The target is an HTH marR-type domain-containing protein.

Target sequence: MNTITTNESVLIALNKRTLLNILHTQNLLSESFGEILKQYHLSSEQYNVMAILKDQNGKATNMCDIQEKMISKTSNTTRLVDKLLLKGFVTREVCSKNRRKIDVFITKSGLEIMKDLKPKMEILEEKLSHKLTVREFQNLNFLLEKYHIA

Starting minibinder sequence: SKEFEENKQLLIQSVQLFLSKAKDRVENIPEAIIKLKEAKAGAASGSKSGKEAVKKAKQKLKESIKLLLLLIPLFLKRFKKDLKELKEIAEASQ

Predicted structure:
Amino acid sequence: MNTITTNESVLIALNKRTLLNILHTQNLLSESFGEILKQYHLSSEQYNVMAILKDQNGKATNMCDIQEKMISKTSNTTRLVDKLLLKGFVTREVCSKNRRKIDVFITKSGLEIMKDLKPKMEILEEKLSHKLTVREFQNLNFLLEKYHIA
Amino acid sequence: SKEFEENKQLLIQSVQLFLSKAKDRVENIPEAIIKLKEAKAGAASGSKSGKEAVKKAKQKLKESIKLLLLLIPLFLKRFKKDLKELKEIAEASQ
């Protein structure tokens, strides 16, 4: 685009271009990780639930905590857990301290799937990241964190 | 310089992470070899299900080796860029 613009017009174009680049990057990541997850019959959201549970290192995680840690706040965490339960990748129990809370645990079978996925995810991450230096990633993370509005 | 030291530490951490990933994958190869030997022993009857189990175990071993061998050149591409950038930072400090 070879237009002469004022400083305000340049800033508007840069803001829009940044938003579009973020969206395009999200789509690329979703497609790339989705192809790996398809081999395991997992959706990206199901995988995210399992990743949250694995990070708890076998400790119980209640439904509210899972929902809070999900990137998408519109995710139906109960439905996602139900699907993972049917696959044998999680179990759930009523919390002994609060009968309104349901604790979710990743199973040994769920951990085995995550172990199989780990090196495949790491290769994809390296394929996506080899074009940027660690300094560039540090700067990008800093800017994205500033960009996120609570 | 502070910029040089910070970028040096980030690079060291990146190398440490790579070595950890590589170690994990190297350690998985003996396990996959053992599982292939077990599948071959279980298939001694020549059954179709036993032959399929051996085929799956061979594929798993090949995949484990492939994933290790793919990691190295991908890391080296980024590492080379990181070293160039660190060298430029050092030269700018003179």

All structures and outcomes here are computer predictions, with nothing measured in a lab.

## Variant 1

What does E63->Q + R78->T in the binder do to its interaction with the target? It loosens the predicted interaction. In the starting binder, E63 and R78 on helix 2 form salt bridges with target K120 and E126, and R78 also rests against target H130 and L132. Removing both charges may explain the loss, but the variant cannot be placed reliably.

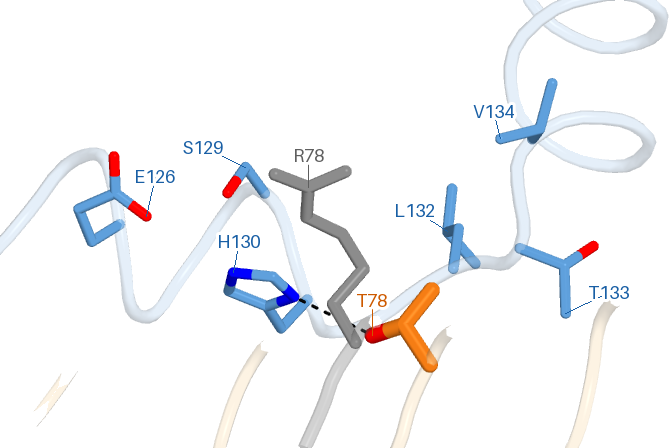
R78->T near target E126, H130 and L132, with the old side chain gray, the new one orange and target residues blue. Dashes in these pictures mark polar contacts in a single prediction; some don't hold up in repeat predictions, and the text doesn't count them.

## Variant 2

What would you expect from K21->R + R78->K? Expect stronger binding, probably. On binder helix 1, K21 pairs with target E126, whereas R21 bridges to E122, E125 and E126. Binder position 78 gives up its salt bridge and lies against target S129 and H130. Arginine's broad charged group plausibly suits the acidic cluster, though neither mutation is tested alone here. Both carry forward.

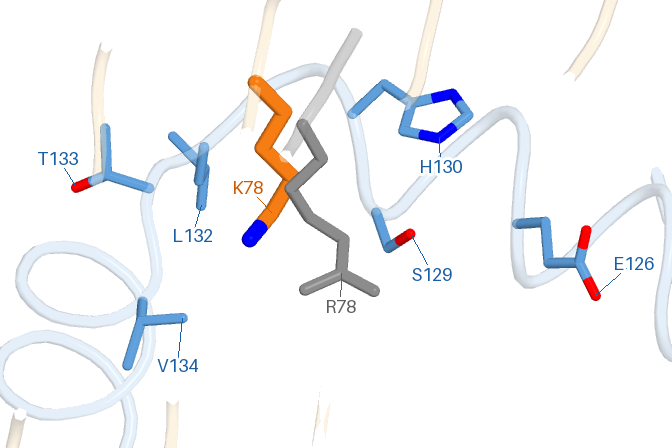
R78->K near target E126, S129, H130 and L132.

## Variant 3

How does E6->H + I89->S alter recognition of the target? Predicted recognition worsens relative to the best design so far. Binder position 6 keeps its hydrogen bond to target Q138, but the small serine loses isoleucine's packing against target R135, one possible cause. The pair is dropped.

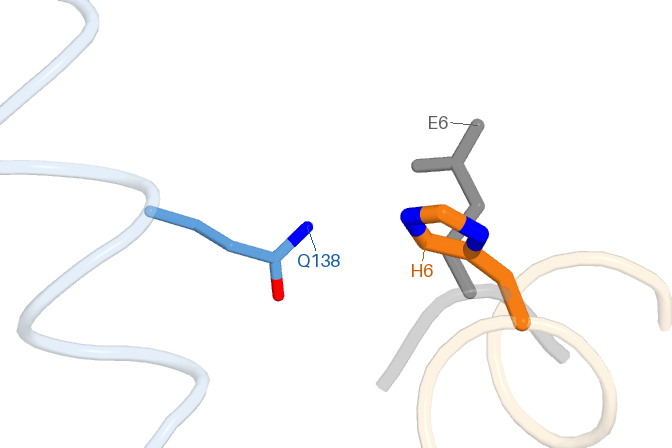
E6->H beside target Q138.

## Variant 4

What does K78->T + I89->Q do to the interaction? The modelled interaction loosens, so neither stays. Binder K78 normally touches target S129 and H130, and I89 touches target R135; where their replacements sit is uncertain. Threonine may be too short at 78, though both variants containing it carry a second mutation.

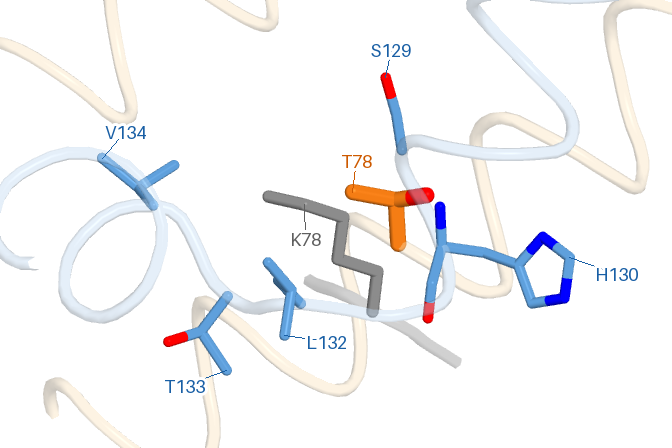
K78->T near target S129, H130 and L132.

## Variant 5

What would you expect from N7->E? Expect roughly unchanged binding. This helix 1 position trades a hydrogen bond to target Q138 for packing against target R135, without forming a salt bridge. Gains and losses may cancel, and the mutation is not kept.

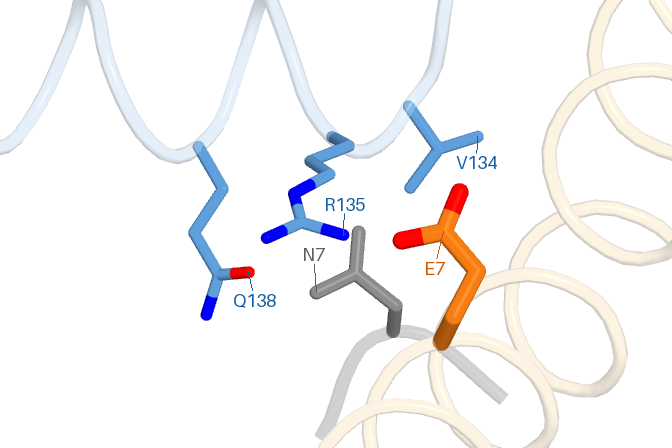
N7->E near target V134, R135 and Q138.

## Variant 6

How does L71->G alter recognition? Predicted recognition improves greatly, making this the best design so far. Leucine on helix 2 presses against target E126, while glycine only grazes target I123 and E126. Binder R25 gains packing with target I123, and binder L67 with target K120. Removing a greasy side chain beside a charged one may let the neighbours settle closer.

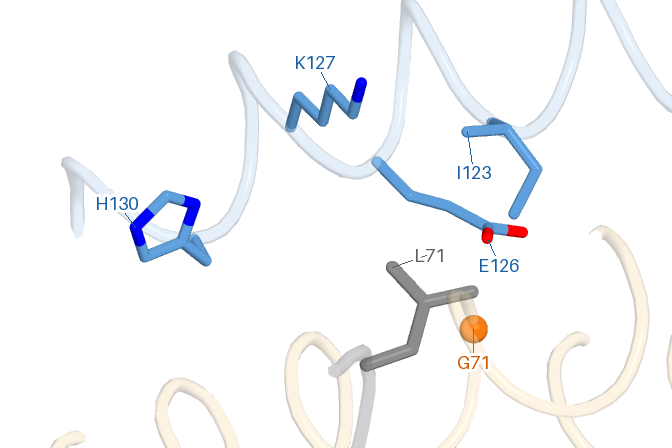
L71->G near target I123, E126, K127 and H130.

## Variant 7

What does K77->S + I89->E do to the interaction? It loosens sharply in the prediction, and the pair is dropped. The original helix 2 residues lean on target H130 and R135, respectively. Glutamate might seem a natural partner for R135, but there is no dependable bound structure to show a pairing or reveal which mutation hurts.

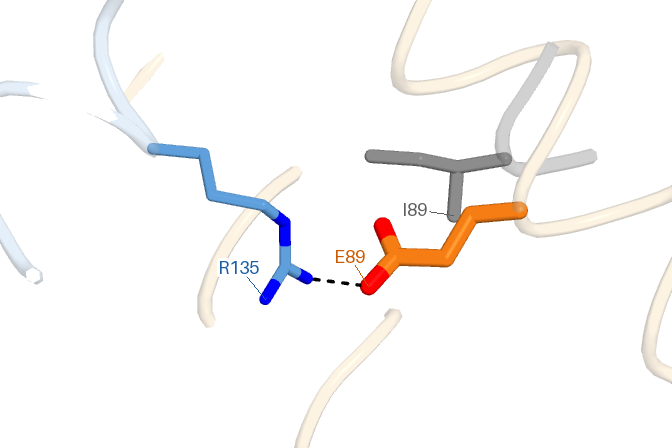
I89->E beside target R135.

## Variant 8

What would you expect from restoring arginine with K78->R? Expect about the same binding. Lysine touches target S129 and H130; arginine reaches H130, V134 and F137 and hydrogen-bonds to the L132 backbone. The extra contacts bring no clear benefit, suggesting that either long, positive side chain serves. K78 stays.

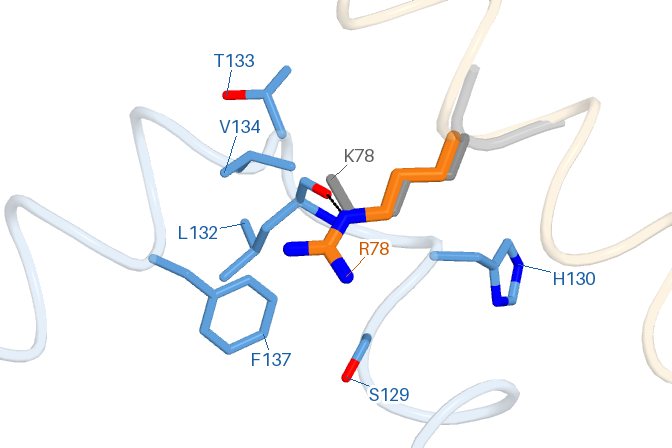
K78->R near target H130, L132, V134 and F137.

## Variant 9

How does K78->F alter recognition? Predicted recognition becomes far worse, so lysine stays. Phenylalanine meets the same target residues, S129 and H130, so the contacts do not explain the drop. The site may prefer a flexible, positive side chain to a rigid ring.

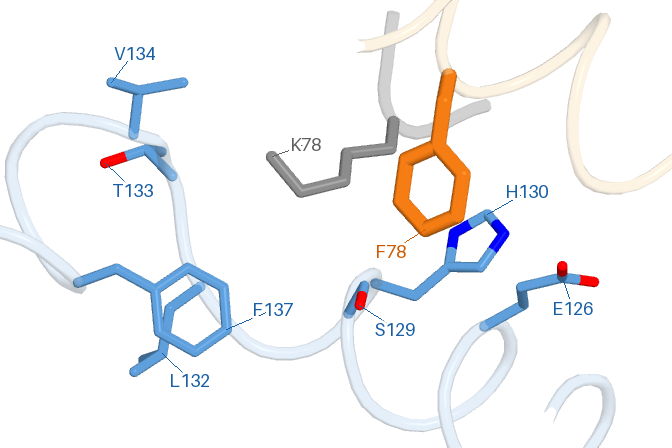
K78->F near target E126, S129, H130 and F137.

## Variant 10

What does E31->D + L67->F do to the interaction? It greatly loosens the computed interaction, and neither is kept. The shorter binder D31 loses the salt bridge to target K115. At binder position 67, packing shifts from target P119, K120 and I123 to E122, I123 and E126, while binder R25 loses its hold on the last two. Lost reach, added bulk or both could be responsible.

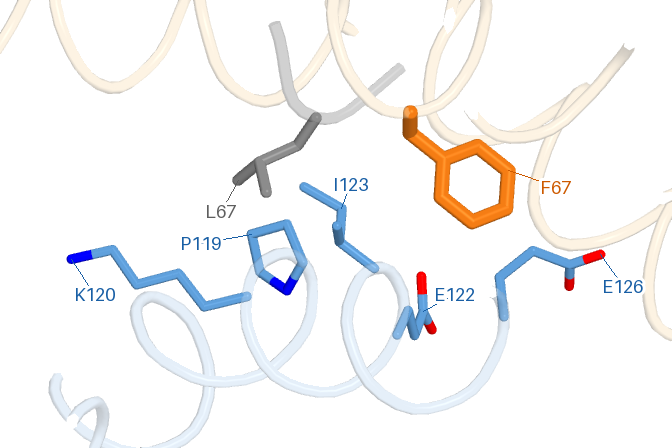
L67->F near target P119, K120, E122, I123 and E126.

## Variant 11

What would you expect from E6->Y + D82->N? Expect little change in binding. Either residue at binder position 6 only brushes target Q138. Binder N82 loses aspartate's packing against target T133 and V134 but keeps the hydrogen bond to the V134 backbone, which may matter more than the charge. Neither carries forward.

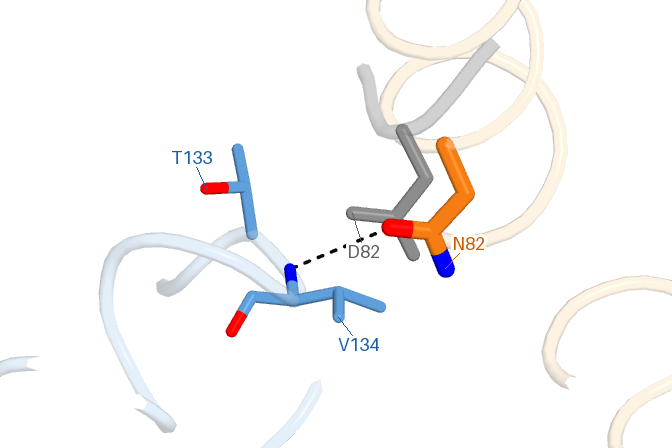
D82->N beside target T133 and V134.

## Variant 12

How does D24->T + R25->M alter recognition? Modelled recognition worsens severely, and the pair is discarded. On binder helix 1, D24 pairs with target K118, while R25 bridges to target E122 and E126 and touches I123. Neutral replacements cannot make those salt bridges, a likely cause, although the variant's position on the target is unresolved.

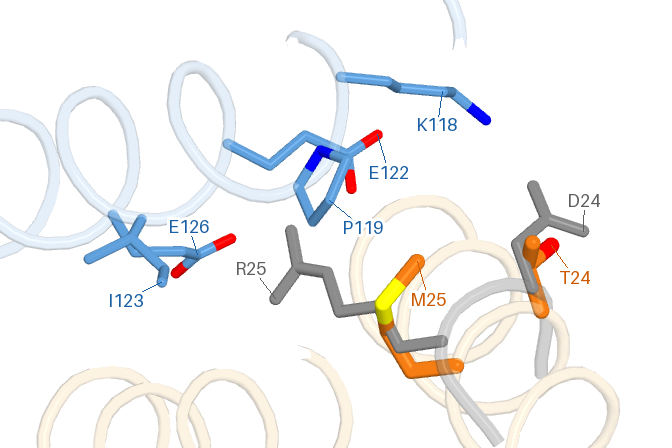
D24->T + R25->M near target K118, E122, I123 and E126.

## Variant 13

What does E31->D + I89->K do to the interaction? The predicted interaction is far looser, so neither stays. The mutations shorten the partner of target K115 and put a positive charge where isoleucine meets target R135. Either could hurt, but the new arrangement is too uncertain to tell.

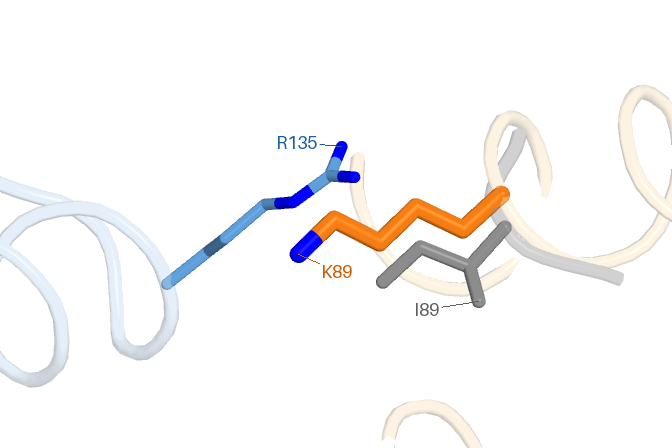
I89->K beside target R135, with the variant overlaid on the earlier design's pose.

## Variant 14

What would you expect from R21->H + K81->N? Expect much weaker binding. Binder H21 hydrogen-bonds to target E122 and E126 but loses arginine's salt bridges, and binder N81 loses lysine's hydrogen bond to the target H130 backbone. Reduced reach and charge probably contribute. Both are dropped.

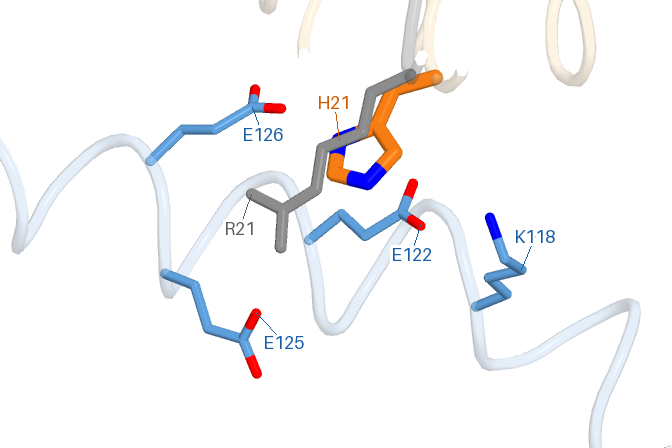
R21->H near target E122, E125 and E126.

## Variant 15

How does L70->F + E85->Y alter recognition? Computed recognition falls steeply, and neither is kept. Binder position 70 still touches target I123. Binder Y85 hydrogen-bonds to target R135 but loses glutamate's contacts with target T133, and some packing elsewhere disappears. The larger rings may disturb the fit, though their effects cannot be separated.

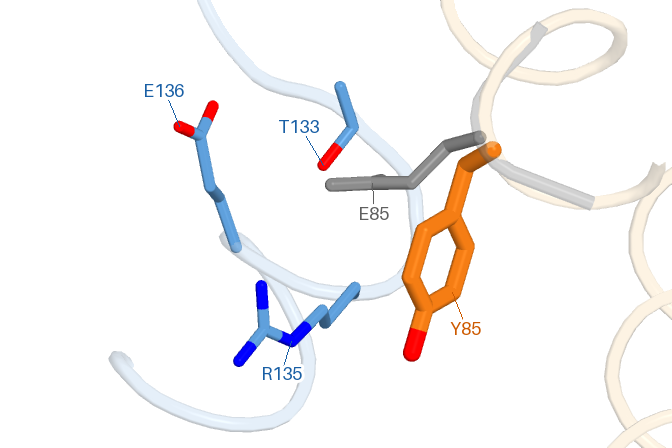
E85->Y near target T133, R135 and E136.

## Variant 16

What does N7->T + K77->L do to the interaction? It tightens the predicted interaction, and both join the best design so far. Binder position 7 still only skims the target, and L77 lies against target H130 as lysine does. Binder E3 gains packing with target R135, while binder K81 and I89 lose contacts. These shifts do not clearly explain the gain.

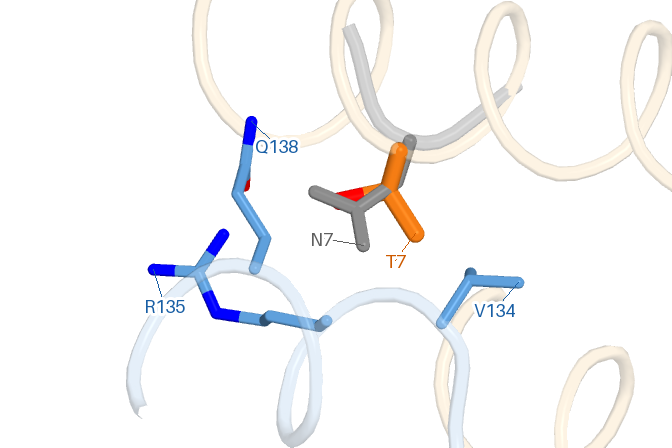
N7->T near target V134, R135 and Q138.

## Variant 17

What would you expect from R21->M + I89->V? Expect weaker binding, most likely. Binder M21 still touches target E122 but loses the salt bridges to E122, E125 and E126. Binder V89 packs against target R135, which I89 now hardly reaches. The lost charge plausibly outweighs that packing, and the pair is dropped.

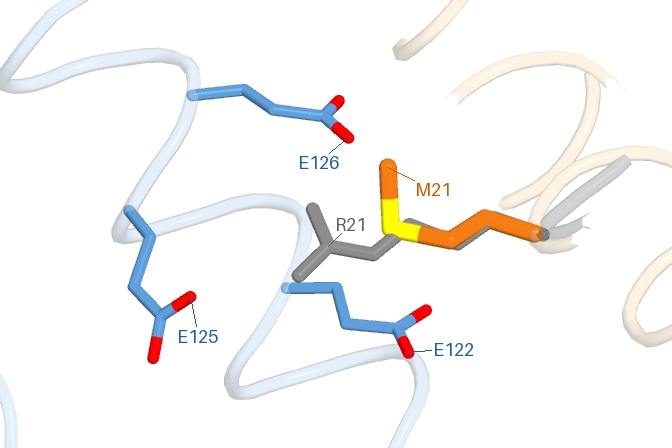
R21->M near target E122, E125 and E126.

## What the predictions favor

The best design overall carries N7->T + K21->R + L71->G + K77->L + R78->K and is predicted to bind far better than the start, with a confidently modelled interface.

Final sequence: SKEFEETKQLLIQSVQLFLSRAKDRVENIPEAIIKLKEAKAGAASGSKSGKEAVKKAKQKLKESIKLLLLGIPLFLLKFKKDLKELKEIAEASQ

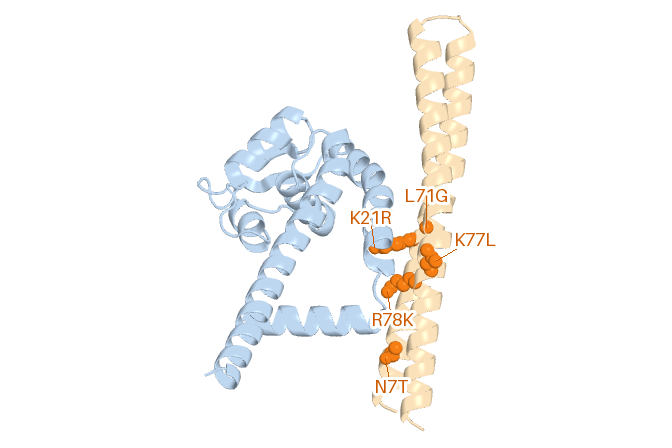
The final complex, with the target pale blue, the binder pale orange and side chains that differ from the start as orange spheres.

The predictions favor matching charges along the target's helix. Binder arginines at 21 and 25 engage the acidic cluster of target E122, E125 and E126. Binder D24, E31, K60 and E63 pair with target K118, K115, D116 and K120, respectively.

Binder leucines at 67, 70, 74 and 77 cover the target from P119 to H130, while glycine is strongly preferred to leucine at 71. Further along, the favored binder has lysine or arginine at 78, a small hydrogen-bonding side chain at 82 for the target V134 backbone, and glutamate at 85 for target T133. Binder E3 pairs with target R135, and binder L10 covers target V134 and Q138.

The predictions argue against phenylalanine at binder position 78. With less certainty, because the mutations come in pairs, they also discourage removing charge at 21, 24, 25, 63 or 78, shortening E31, replacing I89, and placing aromatic rings at 67, 70 or 85.